Researcher: The target is a bacterial arsenate reductase, with this sequence: MKATIWHNPKCGTSRKTLAILEETPGVEVEVVEYLKTPPSAEKLAQLYKDAGITPQAGLRTRGTDAIERGLPEASDADVLAAMSAEPILIERPLVETDKGVRLCRPQEKVAEIL

The starting nanobody is: EVQLVESGGGLVQPGGSLRLSCAASGFLIYIVSMSWVRQAPGKGLEWIGRISVLEPIQYNPSLESLVTISRDNSKNTLYLQMNSLRAEDTATYYCARLDYDESSDGYYPAYWGQGTTVTVSS

The two are predicted to dock like this:
């Protein structure tokens, strides 16, 4: 099974989620450091759709200017474009497997797609 | 279905050692936080320690020199190694799974085993 994680190594939840994936037998982990390799707005849209959440639910508000910019009240397209342009706005970690997508906060949510 | 089954209890002499096991089913033990807790006869619950993902194992300071928590992910099993046992360590020993509660932003013991009894006696 392939799992892709949009990872921030400075985030405790992201590190814990990666550790769970690496410990799971039969999982091949692809790590994308999304701050260095930002996902496109199109990829983010697909991830949130498959996770069953809105792009606004994927905003990192703590430690960013998302609220000051009105992003929680903005359109999906505006939020996705902002996230792709400024990936610090993306809440982490997102994980994709052939069983679905989850925003793994807390890290235990990853079990739902394993 | 989530199940936790403790084993390895029994009669041991003072100064002896014992290793308790907690076999987990219905979930993967390395995904969640787990704890050991004990209850001496006629006493309340006493926390022993907690093992979590990517964090140092936390111990009750009064027991830290006597116990070691570990896990074997391939067997989905949590362990409690106890050394230099004393009569006061006589208790029923439980493992627990800690679940996250979003409203309190904290962890609580959501699932418990049935316990295994350790008797330290000459």
């Amino acid at each position: 099974m392939k799992a892709t994680i949009w990872h921030n190594p400075k985030c405790g939840t992201s590190r814990k989620t990666l550790a769970i994936l690496e410990e799971t037998p039969g999982v091949e982990v692809e790590v994308v450091e999304y701050l260095k390799t930002p996902p496109s707005a199109e990829k983010l849209a697909q991830l949130y759709k498959d996770a069953g959440i809105t792009p606004q639910a994927g905003l990192r508000t703590r430690g960013t200017d998302a609220i000051e910019r009105g992003l929680p009240e903005a359109s999906d397209a505006d939020v996705l474009a902002a996230m792709s342009a400024e990936p610090i706005l993306i809440e982490r970690p997102l994980v994709e497997t052939d069983k679905g997508v989850r925003l793994c906060r807390p890290q235990e949510k990853v079990a739902e797609i394993l | 279905e989530v199940q936790l089954v403790e084993s390895g209890g029994g009669l041991v002499q003072p100064g002896g050692s014992l290793r308790l096991s907690c076999a987990a089913s219905g979930f993967l033990i390395y995904i969640v936080s787990m704890s050991w807790v004990r209850q001496a006869p006629g006493k309340g619950l006493e926390w022993i320690g907690r093992i979590s993902v990517l964090e140092p194992i936390q111990y009750n300071p009064s027991l830290e020199s006597l116990v070691t928590i570990s896990r074997d992910n391939s067997k989905n099993t949590l362990y409690l190694q106890m050394n230099s046992l004393r009569a006061e360590d006589t208790a029923t020993y439980y493992c627990a799974r800690l679940d996250y509660d979003e409203s309190s932003d904290g962890y609580y013991p959501a699932y418990w085993g049935q316990g295994t009894t350790v008797t330290v006696s000459s």

Modeller: All structures and outcomes here are computed predictions, and none has been tested experimentally.

Researcher: Numbering each chain sequentially, the first mutant is Tyr100→Met in the binder's CDR3, where the tyrosine rests against the target's Pro106. What happens?

Modeller: The substitution is predicted to impair binding, so the starting sequence remains the working design. The mutant has no reliable pose from which to read contacts. Aromatic rings often stack well on proline, and a flexible methionine probably makes a poorer partner.

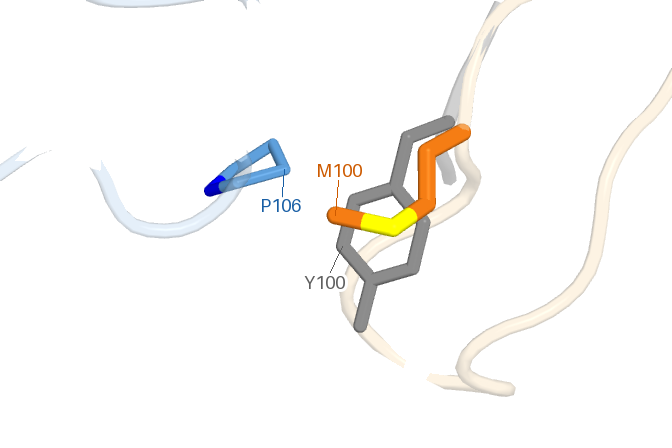
Tyr100→Met is laid onto the earlier design's pose, with the old side chain in gray, the new one in orange and the target's Pro106 in blue. Here and below, any dashes link polar atoms that lie close in one sampled model; the text counts only contacts that most of the models share.

Researcher: What about Ile31→Leu in CDR1? The isoleucine sits against the target's Ile20 and Ala111.

Modeller: The modelled interaction gets weaker, and Ile31 stays. The mutant's placement is uncertain. Leucine matches isoleucine in size and is also hydrophobic, which suggests that where the side chain branches matters here.

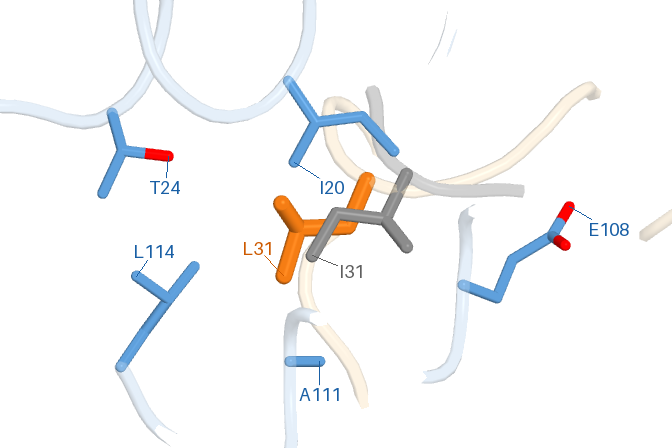
Ile31→Leu is shown with target residues including Ile20, Glu108 and Ala111.

Researcher: In CDR2, Glu55 lies against the target's Lys16 and forms a salt bridge with it. How does Glu55→Tyr fare?

Modeller: Predicted binding is impaired, so the glutamate is kept. No dependable pose emerges, but a neutral tyrosine cannot form a salt bridge, and that loss is the likely cost.

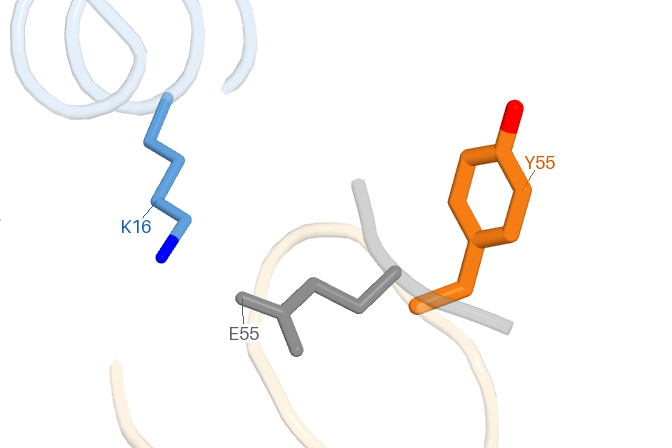
Glu55→Tyr is shown beside the target's Lys16.

Researcher: Tyr30 in CDR1 contacts the target's Ile20, Glu23 and Thr24, and hydrogen-bonds to that threonine. What does Tyr30→Asp do?

Modeller: It weakens the modelled interaction and is dropped. The new contacts cannot be assigned with confidence. Aspartate lacks a ring to cover this patch, and its negative charge may be repelled by the target's Glu23.

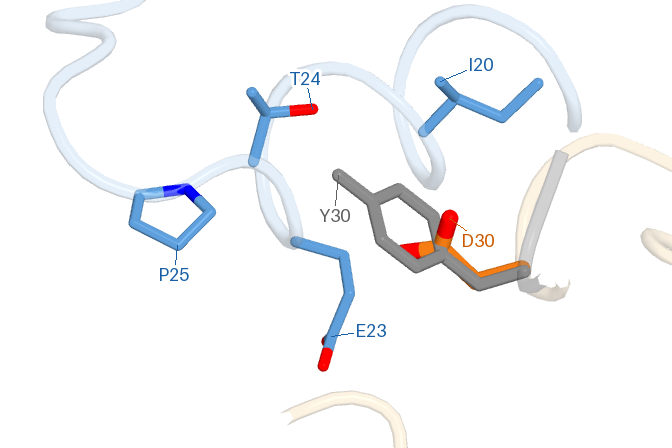
Tyr30→Asp is laid onto the earlier design's pose, near the target's Ile20, Glu23, Thr24 and Pro25.

Researcher: And Tyr107→Phe in CDR3? That tyrosine only grazes the target's Pro106, Gln107 and Glu108.

Modeller: This is predicted to impair binding, so Tyr107 remains. The mutant has no trustworthy pose. Since only the hydroxyl is removed, that group may make a useful polar interaction, though such light contacts do not establish one.

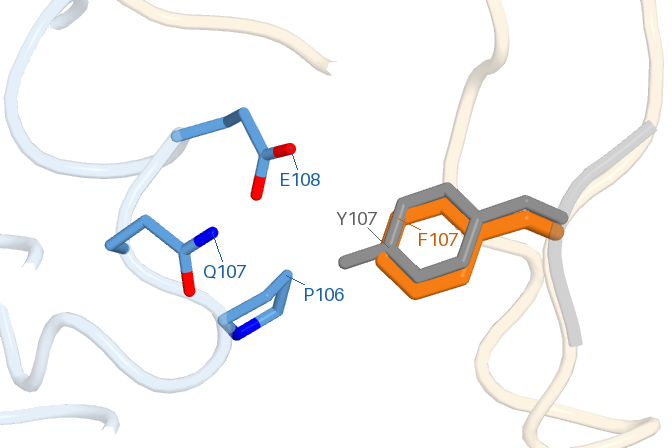
Tyr107→Phe is shown with the target's Pro106, Gln107 and Glu108.

Researcher: Back at the binder's Tyr30, which meets the target's Ile20, Glu23 and Thr24, what about Tyr30→His?

Modeller: The modelled interaction gets stronger, and His30 enters the working design. Histidine keeps those contacts, including the hydrogen bond to Thr24, and adds a hydrogen bond to the backbone of the target's Ile20. Its smaller ring seems to preserve the packing while putting a nitrogen within reach of the helix backbone.

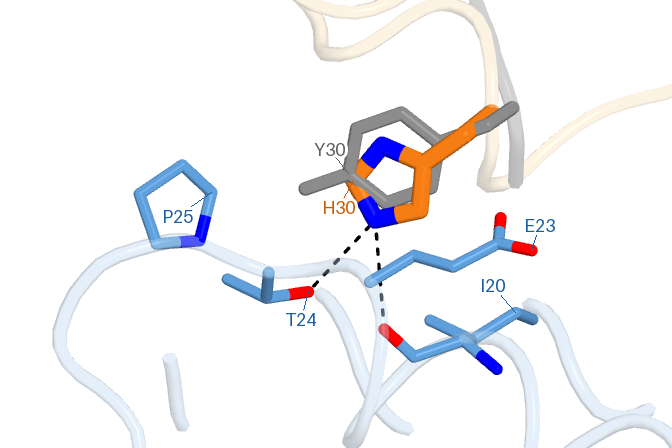
Tyr30→His is shown with the target's Ile20, Glu23, Thr24 and Pro25.

Researcher: Ser33 in CDR1 makes no consistent contact with the target. What comes of Ser33→Gly?

Modeller: It is predicted to improve binding and is carried forward alongside His30. Glycine makes no consistent contact either, so the contacts do not explain the gain. Its backbone freedom might let the loop settle more favorably.

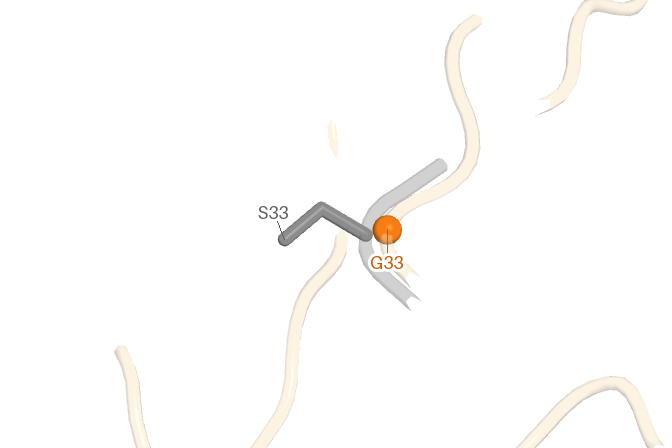
Ser33→Gly is shown with no target residue near enough to draw.

Researcher: How about Ile31→Val, where the binder's isoleucine touches the target's Ile20 and Ala111?

Modeller: Binding is expected to weaken, and the working design keeps Ile31. On the target, valine still meets Ile20 and picks up Glu108, but loses Ala111. It branches like isoleucine yet is a carbon shorter, so reach appears to matter as well as shape.

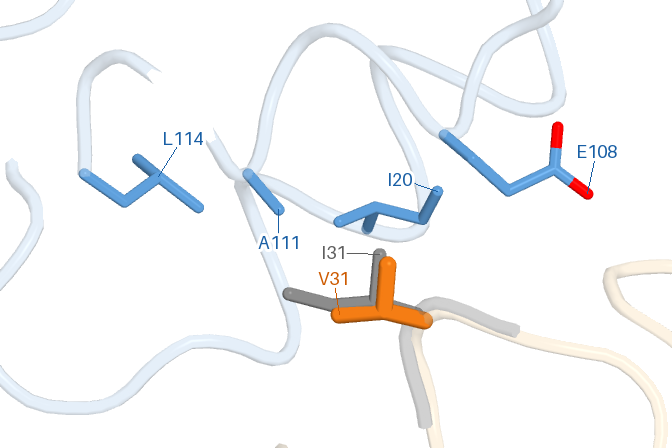
Ile31→Val is shown with the target's Ile20, Glu108, Ala111 and Leu114.

Researcher: The binder's Glu55 still pairs with the target's Lys16. What does Glu55→Trp give?

Modeller: A much weaker modelled interaction, so Glu55 stays. The mutant cannot be placed reliably. As with tyrosine, an aromatic ring apparently fails to make up for the lost charge pair, and its bulk may add to the cost.

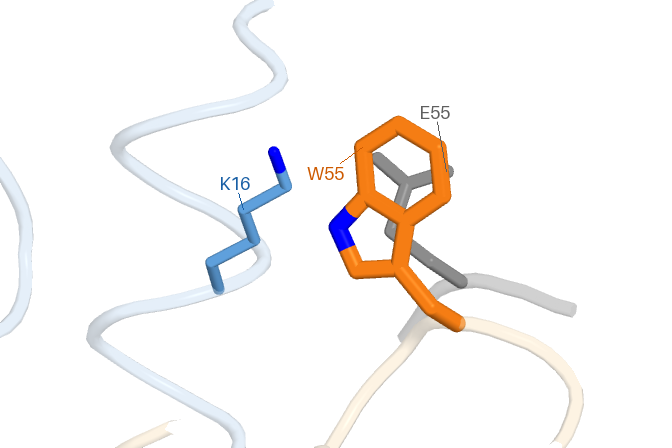
Glu55→Trp is shown next to the target's Lys16.

Researcher: Val32 in CDR1 just brushes the target's Glu108. What is the effect of Val32→Ala?

Modeller: Predicted binding is essentially unchanged, and the working design stays as it is. Alanine makes similarly faint contact with Glu108, suggesting that valine's extra methyl groups add little at the interface.

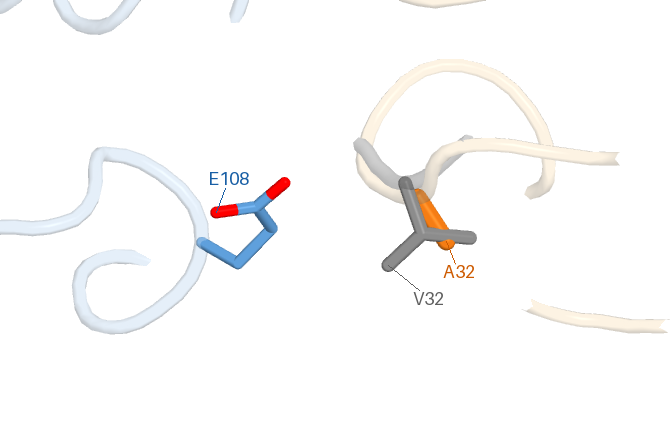
Val32→Ala is shown with the target's Glu108.

Researcher: The binder's His30 lies against the target's Ile20, Glu23 and Thr24, hydrogen-bonding to Thr24 and the Ile20 backbone. What about His30→Gln?

Modeller: That is predicted to impair binding severely, so histidine is retained. The pose is too uncertain to give contacts. Glutamine can also form hydrogen bonds, but it probably misses the rigid, flat surface that histidine and tyrosine share.

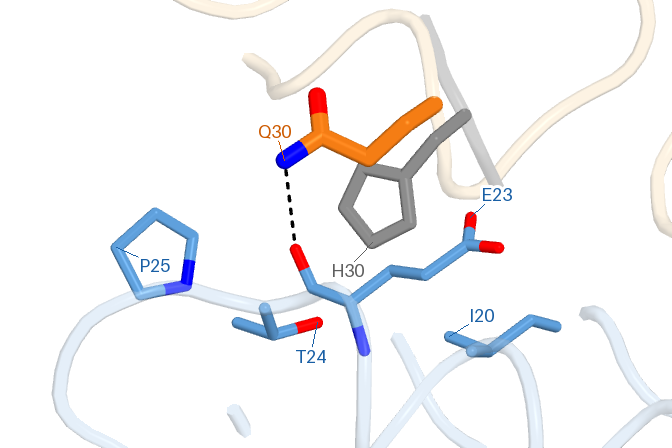
His30→Gln is shown near the target's Ile20, Glu23, Thr24 and Pro25.

Researcher: How does Tyr100→Asn turn out, at the binder position that leans on the target's Pro106?

Modeller: The modelled interaction gets far weaker, and Tyr100 is kept. There is no convincing pose for this mutant. With both a small polar residue and methionine falling short, the likeliest reading is that the proline favors a broad ring.

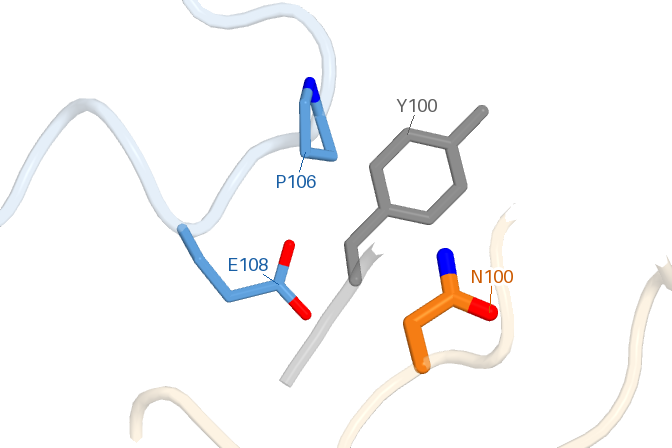
Tyr100→Asn is shown with the target's Pro106 and Glu108.

Researcher: And Glu55→Gln, at the binder's salt bridge to the target's Lys16?

Modeller: Predicted binding drops sharply, so the substitution is set aside. Glutamine still lies against Lys16, but the salt bridge is gone. Because glutamine is nearly the same size and shape as glutamate, this points to charge as the key property, which also fits the tyrosine and tryptophan mutants.

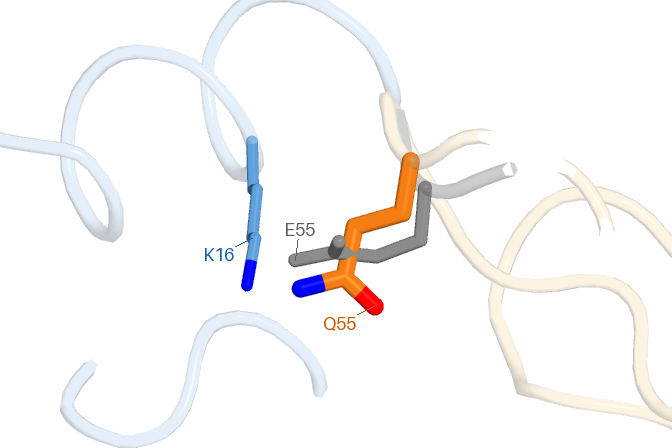
Glu55→Gln is shown alongside the target's Lys16.

Researcher: Returning to the binder's Val32 and its faint contact with the target's Glu108, what does Val32→Phe do?

Modeller: It is predicted to improve binding greatly, and Phe32 joins His30 and Gly33 in the working design. The ring packs against the target's Glu108 and Ala111, and the binder's neighboring Ile31 gains contact with Glu108 too. Phenylalanine seems to cover a stretch of helix that valine and alanine are too small to reach properly. Even a charged residue like glutamate has a hydrocarbon stem that a ring can rest on.

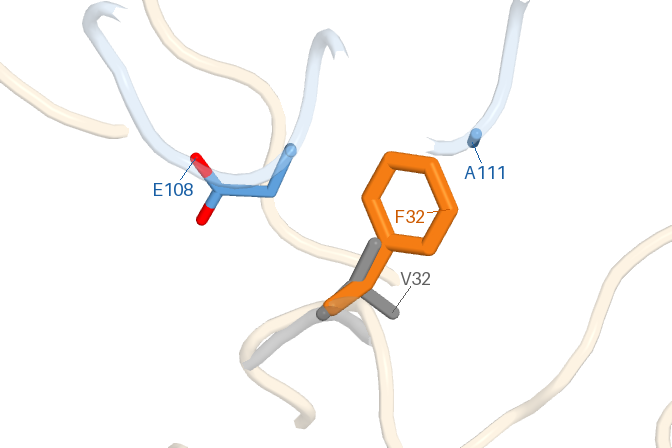
Val32→Phe is shown with the target's Glu108 and Ala111.

Researcher: The binder's Ile31 now contacts the target's Ile20, Glu108 and Ala111. How does Ile31→Leu fare in this setting?

Modeller: The modelled interaction becomes much weaker, so isoleucine stays. Leucine holds on to Ile20 and Ala111 but loses Glu108. Moving the branch one carbon outward probably spoils the fit, consistent with leucine's earlier result.

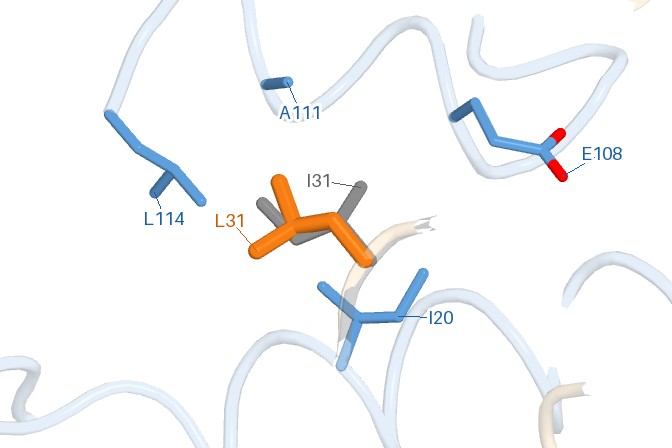
Ile31→Leu is shown among the target's Ile20, Glu108, Ala111 and Leu114.

Researcher: Ser52 in CDR2 has no stable contact with the target. What about Ser52→Phe?

Modeller: Predicted binding stays about level, and the serine is retained. The ring only skims the target's Gln107 and Glu108. There appears to be room for it, but too little packing to bring a benefit.

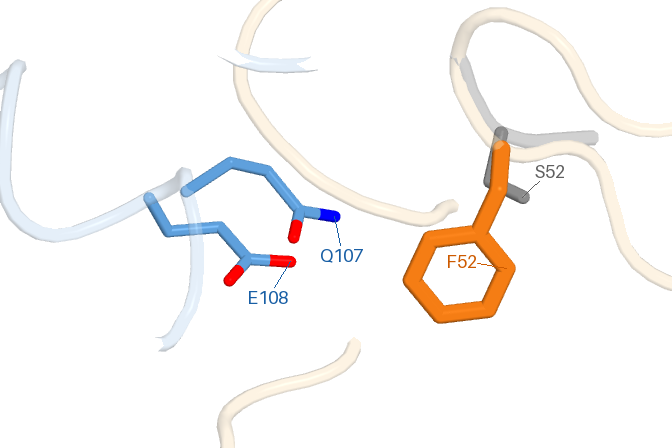
Ser52→Phe is shown with the target's Gln107 and Glu108.

Researcher: With Phe32 in the binder, what does His30→Gln do? The histidine still touches the target's Ile20, Glu23 and Thr24, with hydrogen bonds to Thr24 and the Ile20 backbone.

Modeller: The substitution is predicted to impair binding heavily, and His30 remains. Glutamine hydrogen-bonds to the backbone of the target's Glu23, but loses histidine's packing and its hydrogen bonds. The replacement bond seems a poor trade for a ring that provides both.

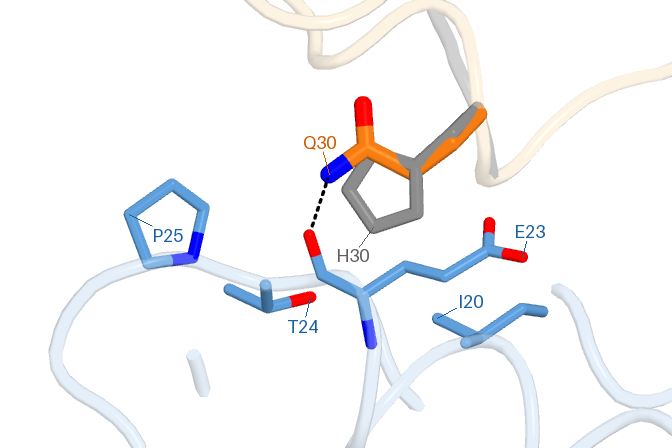
His30→Gln is shown with the target's Ile20, Glu23, Thr24 and Pro25.

Researcher: Which design comes out best overall?

Modeller: The one carrying Tyr30→His, Val32→Phe and Ser33→Gly, all in CDR1. Its interface is modelled with confidence, and it is predicted to bind far better than the starting nanobody. Its sequence is: EVQLVESGGGLVQPGGSLRLSCAASGFLIHIFGMSWVRQAPGKGLEWIGRISVLEPIQYNPSLESLVTISRDNSKNTLYLQMNSLRAEDTATYYCARLDYDESSDGYYPAYWGQGTTVTVSS

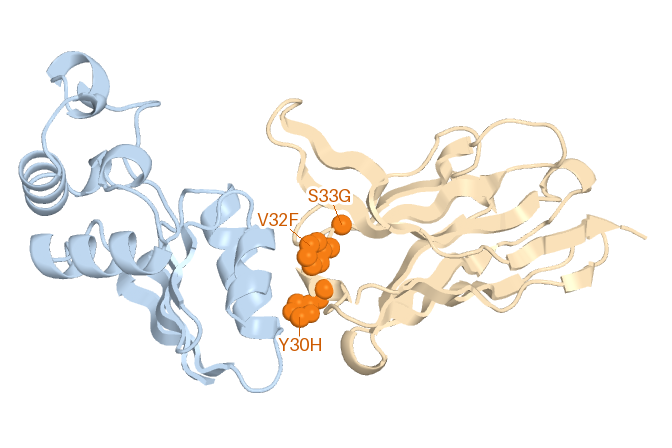
The whole final complex is shown with the target in pale blue, the binder in pale orange and the side chains that differ from the start as orange spheres.

Researcher: So what does this target want from a binder?

Modeller: The predictions favor a CDR1 fitted closely to the target's helices. Binder position 30 does best with histidine, a ring that packs while hydrogen-bonding to the target's Thr24 and Ile20 backbone. Position 31 favors isoleucine, spanning the target's Ile20, Glu108 and Ala111, and position 32 favors phenylalanine over Glu108 and Ala111. Glycine is preferred to serine at binder position 33, for reasons the contacts leave open.

In CDR2, the predictions favor a negative charge at position 55, opposite the target's Lys16. The binder's Val53 and Leu54 together cover the target's Arg15, Lys16, Ala19 and Ile20, though no mutant probes them. In CDR3, tyrosine is favored at 100, against the target's Pro106, and at 107, where in the final design it packs against and hydrogen-bonds to the target's Glu108.

The changes to avoid in the binder, by these predictions, are losing the ring at 30 or 100, shortening or rebranching Ile31, neutralizing Glu55 and removing the hydroxyl of Tyr107. Added bulk appears to pay where it lands firmly on the target, as at position 32, and to do little where it only skims the surface, as at 52.